Mutating a nanobody against a DUF4926 protein of the Bacillus cereus group

Target, a DUF4926 domain-containing protein (possibly a single domain of it): MFKIGDMVKVVRENQSGEIGEHNIDEGTIGKIVNVFVDEEFADGVCVTNFEVTFDEEPDNIYFEAGALILAE

Starting nanobody (VHH): QVQLVESGGGLVQAGGSLRLSCAASGRDFSKYTVGWFRQAQGKEREFVATIRGGGGSTYYTNSVKGRFTISRDDATNTVYLQMNSLKPEDTAIYYCAAVRYGGNFFGTSERIYSYWGQGTQVTVSS

Modelled complex:
């Protein structure tokens, strides 16, 4: 459902750091700059991934859809 | 400039051990997922092992489980692959790669990794 150019908000920070520190704060807003459809992940799960740019981050950060919501 | 440099490859007899290092520079990699991939001559590059930033959760391809251990030392910005009980089929160029991943899964596809080292050769003789 998300596409390049969409503004999104991080909502699943805890899952990326479930046994450690968070990658980026929940509520942070970024812009989708790339989409990787059906990328293979652990146990043969295929997951569409979104590359998101954030103003104050040196690198873009990758998320599956469940970690993001549209921002308005 | 962000750089990843692999080291520790070499020639070893079957049953032996090697420890590979992936030294990162130019940026703090403590929040990055780091993966090892390998490519044997004439084959496609394949996933070996990955370690998440933060808590350091790990995932391994089935053929190396119980033999290989990935670990990280964020103070030195270095990730290791301890390879025990090596077999001739482990012969390959080993690459480390890194990505900033904020989701819930372990990424095993090379396409999502943003930074790559140049590789280190591991040769296991019978």

The site was an acidic surface with exposed aromatic rings. The binder's CDR3 lay across target Phe41 and Tyr62, among Glu39, Glu57 and Glu64. CDR1 reached target Asn23 and Asp59, and CDR2 met target Ala42 and Asp43. Numbering is sequential along each chain and follows no antibody scheme.

Every structure and effect described here was computed, and none was measured. All mutations were in the binder, and each mutant was compared with the parent sequence, the best design up to that point.

1. Y59I/V99P/R100L. Predicted affinity fell sharply, and no reliable pose emerged. Binder Arg100 had formed a salt bridge with target Glu57 and hydrogen bonds with Asn23, while binder Tyr59 had hydrogen-bonded to target Asp43. Aliphatic side chains can do neither, and proline may also have strained CDR3.

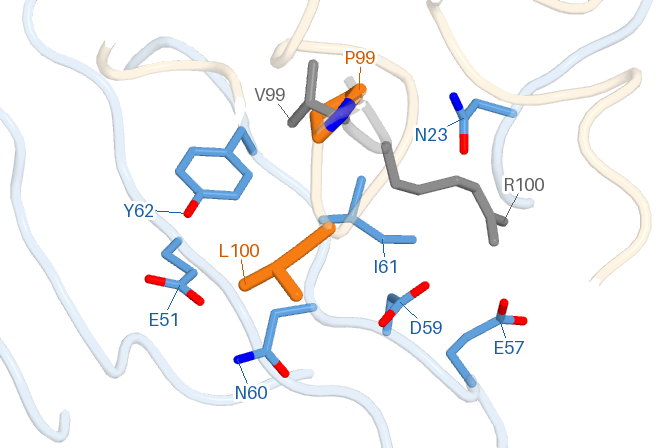
R100L and V99P laid onto the parent's pose near target Asn23, Glu57 and Tyr62, with old side chains gray, new ones orange and target residues blue. Each close-up shows one of several predicted models, with close polar atoms joined by dashes; the text goes by what most predictions agree on, which may be fewer bonds.

2. K31G/G54R/R111Y lowered predicted affinity. Binder Arg111 had paired with target Glu39, whereas the uncharged tyrosine only grazed target Phe36. Position 31 lost its backbone hydrogen bond to target Asn23. The new Arg54 merely brushed target Gly20 and Glu21, apparently too little to compensate.

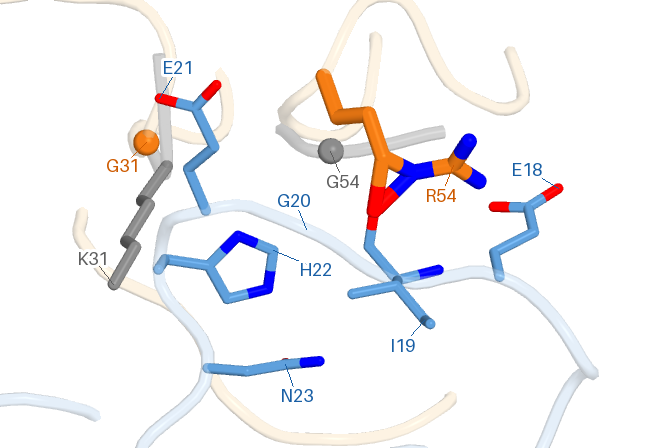
G54R and K31G beside target Gly20, Glu21 and Asn23.

3. G54T/Y101L/F106I left predicted affinity about level. Binder Leu101 kept the packing against target Tyr62 but gave up tyrosine's contacts with Phe41 and Glu64. Binder Ile106 still rested on target Ala42, and Thr54 made no lasting contact. Added packing by binder Asn104 and Phe105 may have offset the losses.

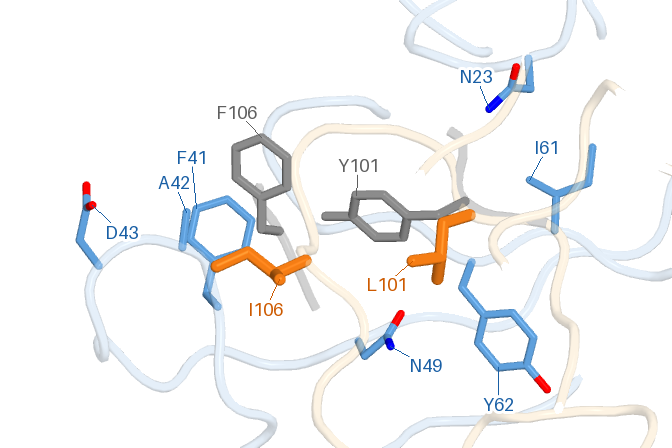
Y101L and F106I with target Phe41, Ala42 and Tyr62.

4. R52G/G107P. Predicted affinity rose, and this mutant became the parent sequence. Binder Pro107 packed against target Phe41, which glycine had only skimmed. Proline suits an aromatic face and may also have stiffened the loop. Position 52 was marginal before and after. Binder Arg100 traded its contacts with target Asn23 for a hydrogen bond to the His22 backbone and another salt bridge, with Asp59.

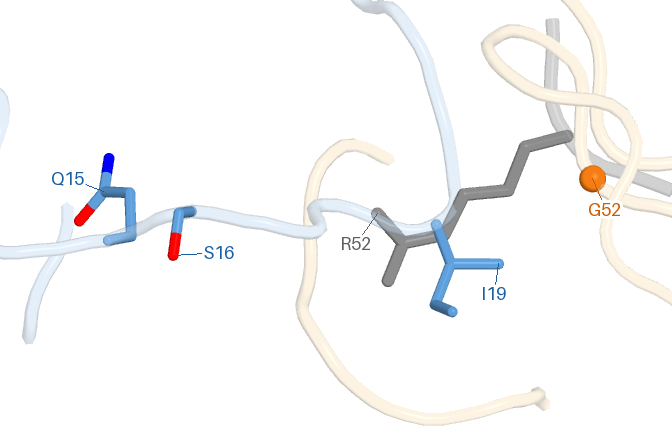
R52G near target Gln15, Ser16 and Ile19.

5. Y32N/T108E brought a steep fall in predicted affinity, with no dependable pose. Binder Tyr32 had packed against target Asp59 and hydrogen-bonded to it, a reach that asparagine probably lacked. Binder Thr108 had sat against target Phe41 and Ala42 and bonded to the Glu40 backbone, so glutamate there would bring negative charge to an already acidic strand.

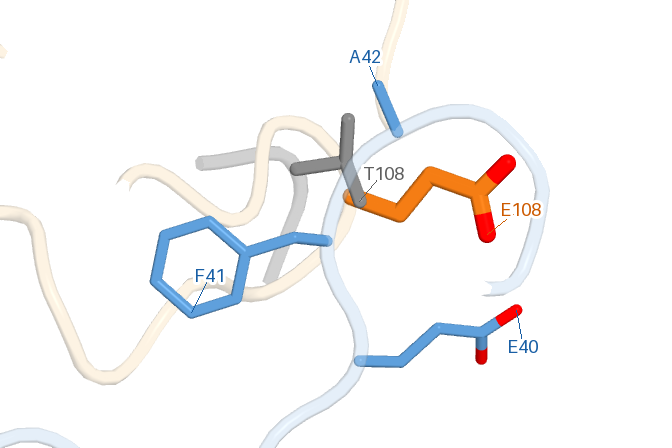
T108E laid onto the parent's pose at target Glu40, Phe41 and Ala42.

6. With G52S/F105P, predicted affinity fell. Binder Phe105 had covered target Phe41, Val45, Val47 and Glu64. Proline kept the hydrophobic partners but missed Glu64, and neighbouring binder Asn104 lost a hydrogen bond to that glutamate. New contacts between binder Ser52 and target Ile19 did not appear to make up for this.

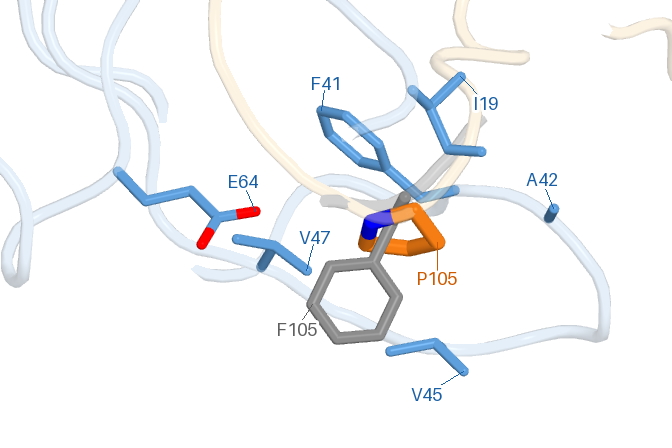
F105P beside target Phe41, Val45, Val47 and Glu64.

7. Y32N/F105Y. Predicted affinity dropped heavily, and the complex could not be modelled with confidence. An added hydroxyl at binder position 105 might fit poorly against the target's valines. However, Y32N had also accompanied the collapse in mutant 5, making the lost ring beside target Asp59 the common suspect.

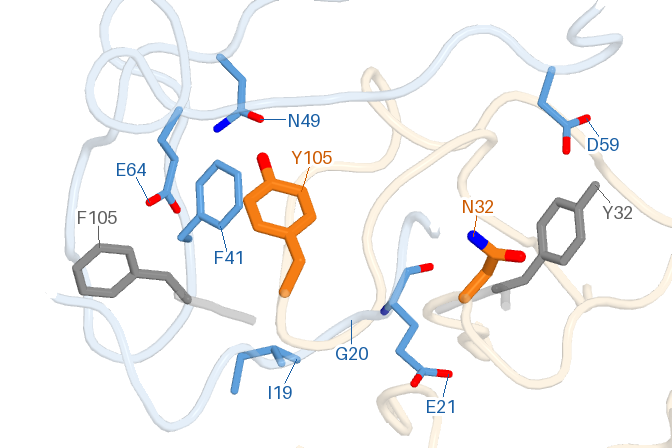
F105Y and Y32N laid onto the parent's pose near target Phe41, Asp59 and Glu64.

8. S30R/Y101H/I112V reduced predicted affinity. Binder Ile112 had spanned target Phe36, Glu39, Phe41 and Tyr62, and the shorter valine no longer reached Phe41. Binder His101 packed against target Phe41 and Tyr62 but hydrogen-bonded to Asn49 instead of Glu64, while Arg30 only grazed target Glu21. Thinner hydrophobic cover of the target's rings was a plausible cause.

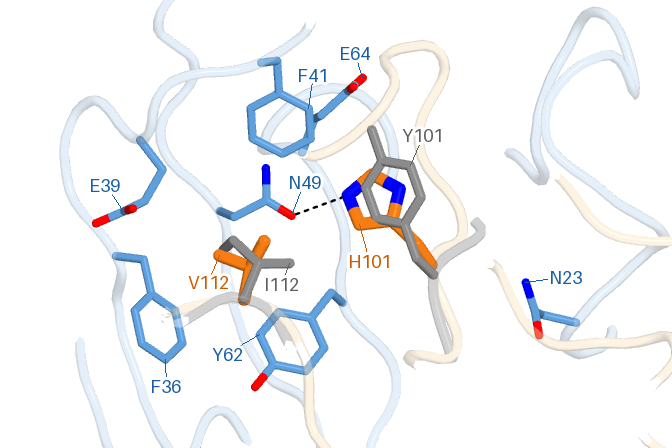
Y101H and I112V among target Phe36, Phe41, Asn49 and Tyr62.

9. For R27N/Y32P/G102S, predicted affinity fell a long way, leaving no trustworthy pose. Binder Arg27 and Tyr32 had both held target Asp59, by salt bridge and hydrogen bond respectively, so CDR1 stood to lose both holds at once. Binder Gly102 had paired backbone to backbone with target Tyr62, and serine's effect there could not be separated.

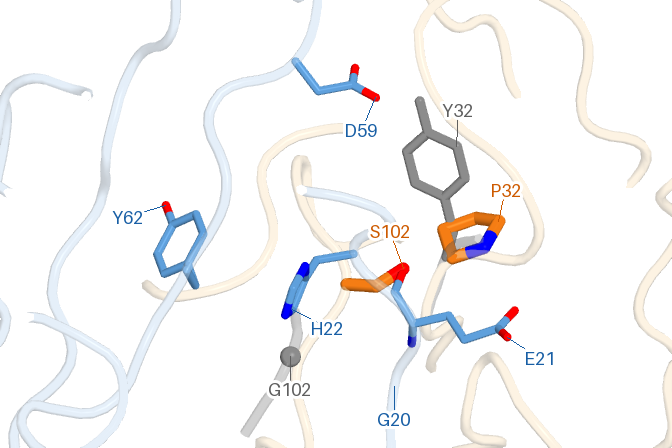
G102S and Y32P laid onto the parent's pose near target His22, Asp59 and Tyr62.

10. Y59G/P107N/Y115I. Predicted affinity declined. The pose shifted, and neither Gly59 nor Ile115 kept a steady contact, whereas the binder's tyrosines had hydrogen-bonded to target Asp43 and Asp59 respectively. Binder Asn107 swapped packing against target Phe41 for a hydrogen bond to Asn49. Losing anchors at opposite edges probably loosened the fit.

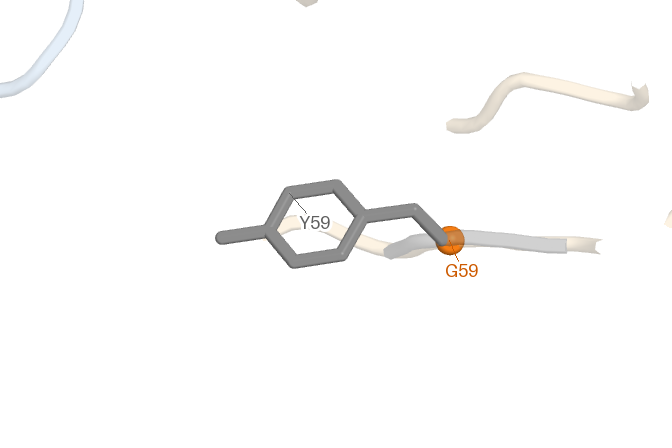
Y59G, with the old binder laid onto the new pose and no target residue close enough to draw.

11. R27E/Y101T/R111K caused a large fall in predicted affinity. In an altered pose, binder Glu27 made no lasting contact, perhaps repelled by target Asp59, its former partner. Binder Thr101 lost the contacts with target Phe41 and Glu64. Binder Lys111 came away from target Phe36 and Glu39 despite keeping its charge, hinting that arginine's flat end group had helped.

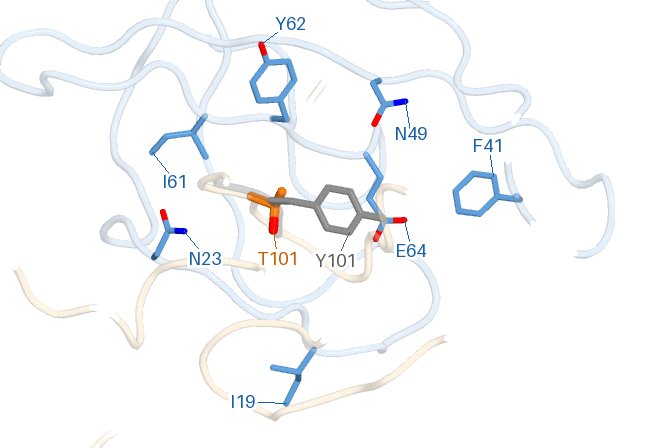
Y101T near target Asn23, Phe41, Tyr62 and Glu64.

12. Y32H/Y101L/G103S made little difference to predicted affinity. Binder His32 preserved the hydrogen bond to target Asp59, suggesting that a ring with a donor sufficed. Binder Leu101 packed against target Phe41 and Tyr62, so leucine again seemed a workable substitute. Binder Ser103 gained hydrogen bonds to target Ile19, Gly20 and Glu64, but binder Asn104 lost its own to Glu64.

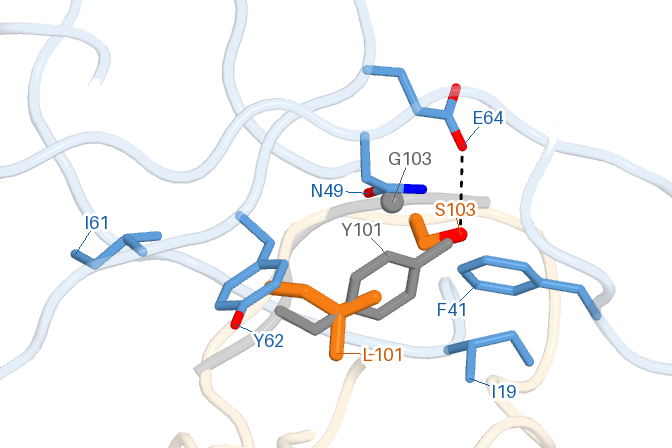
Y101L and G103S with target Ile19, Phe41, Tyr62 and Glu64.

13. G102I/N104R raised predicted affinity, and both mutations were carried forward. Binder Ile102 kept the backbone pairing with target Tyr62 and added packing against Glu18, Glu21 and His22, which glycine could not supply. Binder Arg104 replaced a neutral hydrogen bond to target Glu64 with a salt bridge and packing. Either could have accounted for the gain.

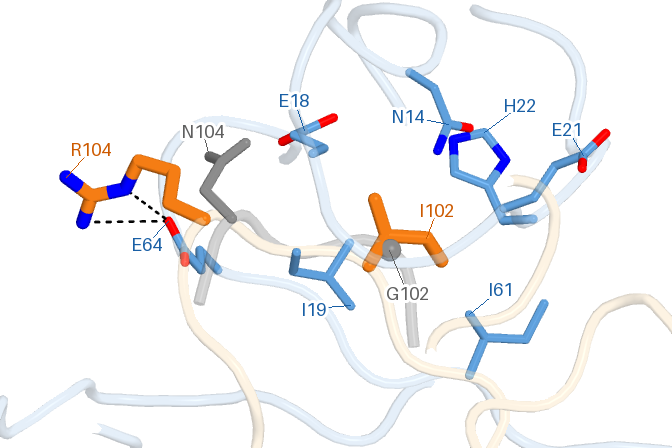
G102I and N104R beside target Glu18, Glu21, His22 and Glu64.

14. Y101N/I102N. Predicted affinity fell steeply. Binder Tyr101 had packed against target Ile19, Phe41 and Tyr62, and binder Ile102 against the target loop around Glu21, but both asparagines made only glancing contact. The pose moved, and binder positions 100 and 102 lost their backbone pairing with target Tyr62. Nonpolar bulk had probably kept this stretch seated.

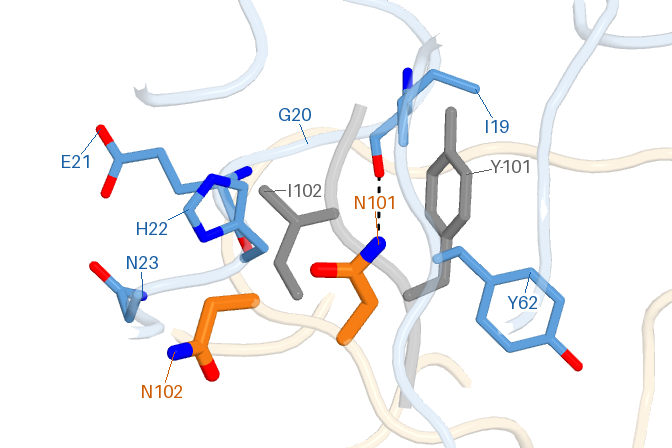
I102N and Y101N near target Ile19, Glu21 and Tyr62, with the old binder laid onto the new pose.

15. After R100K/Y115K, predicted affinity held roughly steady. Binder Lys100 retained the salt bridge to target Glu57, the packing against Ile61 and the backbone pairing with Tyr62. Target Asp59 lost its salt bridges to binder positions 27 and 100 but gained one from Lys115. This acidic patch seemed to accept positive charge from several directions.

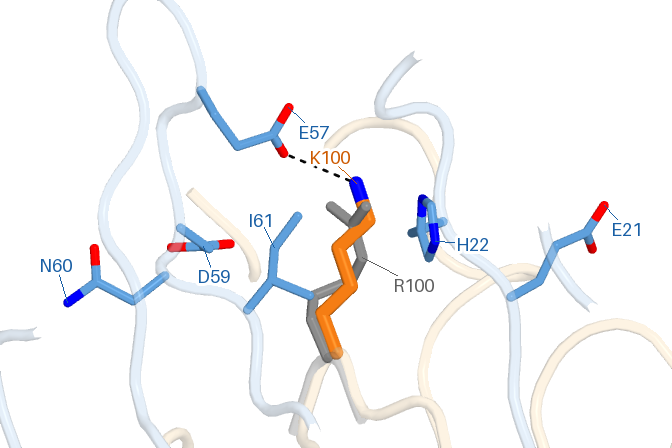
R100K near target Glu57, Asp59 and Ile61.

16. R27K/T33N/G52R. Predicted affinity rose, making this the new parent sequence, with arginine restored at position 52. The mutated residues' contacts did not explain the rise: binder Lys27 left target Pro58 and Asp59, Asn33 had no steady partner, and Arg52 just grazed target Glu18. The effect may have been indirect, since binder Tyr101 and Ile102 gained packing and a backbone hydrogen bond, respectively, with target Glu64, although Arg104 lost its salt bridge there.

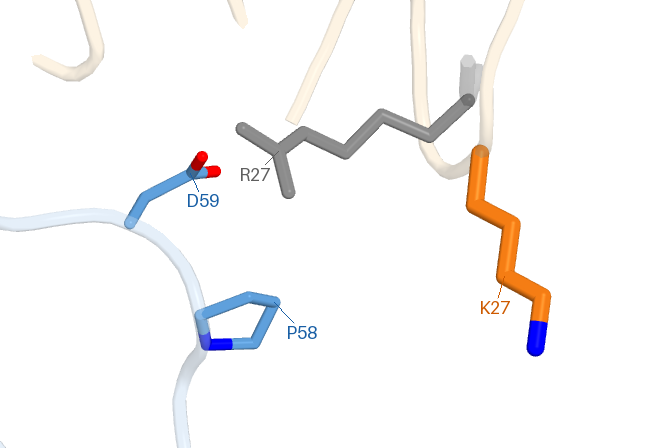
R27K beside target Pro58 and Asp59.

17. S109A/R111H/I112M left predicted affinity essentially unchanged. Binder Ala109 lost serine's hydrogen bond to target Glu39. Binder His111 still packed against target Phe36 and Glu39, with a hydrogen bond replacing the salt bridge. Binder Met112 kept target Phe41 and Tyr62 covered, which may have been what mattered most there.

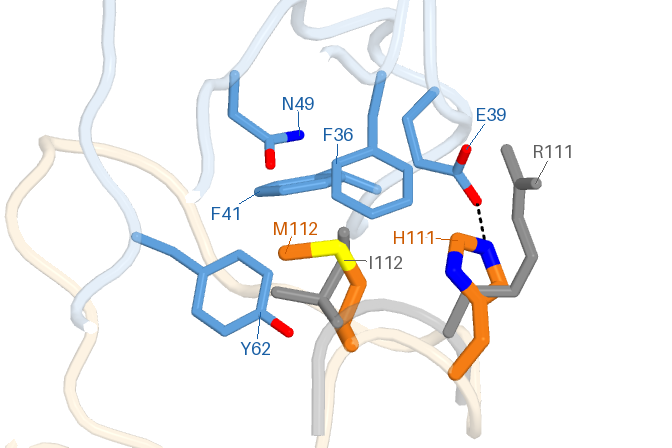
I112M and R111H among target Phe36, Glu39, Phe41 and Tyr62.

18. With G103Y/R104L/Y115W, predicted affinity fell sharply. Binder Trp115 packed against target Asp59 without tyrosine's hydrogen bond, Leu104 kept the backbone bond to target Glu64, and Tyr103 only brushed that glutamate. Such modest changes hardly explained so large a fall. Loss of positive charge or of glycine's flexibility may have contributed.

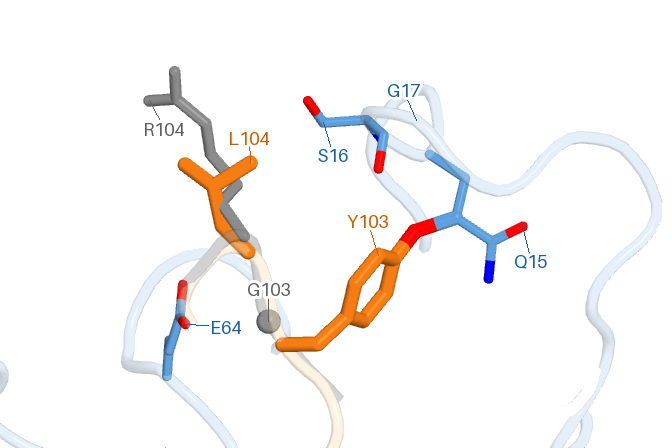
G103Y and R104L near target Gln15, Ser16 and Glu64.

19. Y101N/I112V. Predicted affinity dropped greatly. Both shorter binder side chains left target Phe41. Asn101 also lost target Glu64, and Val112 stopped packing against target Phe36 and Tyr62. The pose shifted, separating binder Lys31 from target Asn23. As in mutants 8 and 14, poorer cover of the aromatic patch was a likely cause.

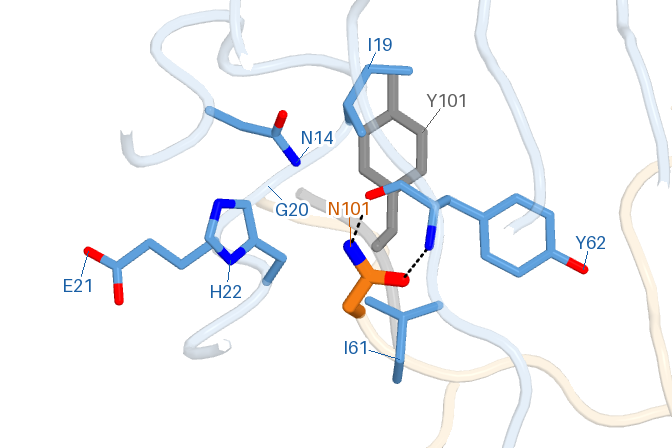
Y101N near target Ile19, Ile61 and Tyr62.

The best design was mutant 16, which differed from the start by R27K/T33N/G102I/N104R/G107P. Its interface was modelled with confidence, and its predicted affinity was far higher than that of the starting nanobody.

Final sequence: QVQLVESGGGLVQAGGSLRLSCAASGKDFSKYNVGWFRQAQGKEREFVATIRGGGGSTYYTNSVKGRFTISRDDATNTVYLQMNSLKPEDTAIYYCAAVRYIGRFFPTSERIYSYWGQGTQVTVSS

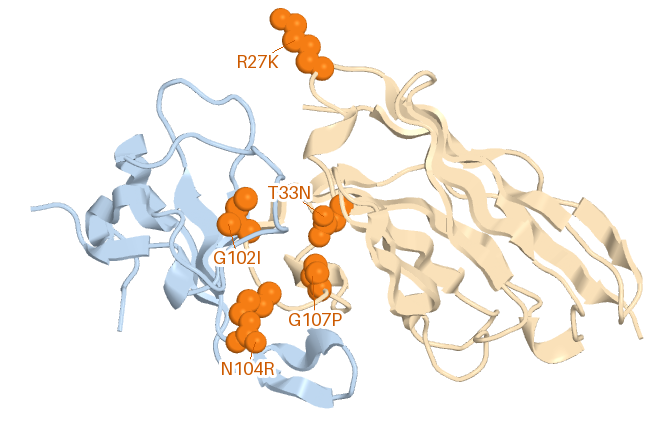
The final complex, with the target pale blue, the binder pale orange and side chains that differ from the start as orange spheres.

Because mutations always came in groups, the preferences at single positions remained inferences. The predictions favored a CDR3 that covered target Phe41 and Tyr62 with nonpolar bulk: tyrosine or leucine at binder position 101, phenylalanine at 105, proline at 107, and isoleucine or methionine at 112. They also favored isoleucine at 102, with the backbone of binder residues 100 and 102 paired to target Tyr62.

Around that core, the predictions favored positive charges and hydrogen-bond donors. Arginine or lysine at binder position 100 suited target Glu57, arginine at 104 lay by target Glu64, and arginine or histidine at 111 suited target Glu39. Target Asp59 was served by tyrosine or histidine at binder position 32 and tyrosine or lysine at 115, and target Asp43 by binder Tyr59.

The predictions argued against small polar residues at binder positions 101 and 102, valine at 112, loss of the ring at 32 or 59, and glutamate at 27 or 108, where it would face this acidic surface.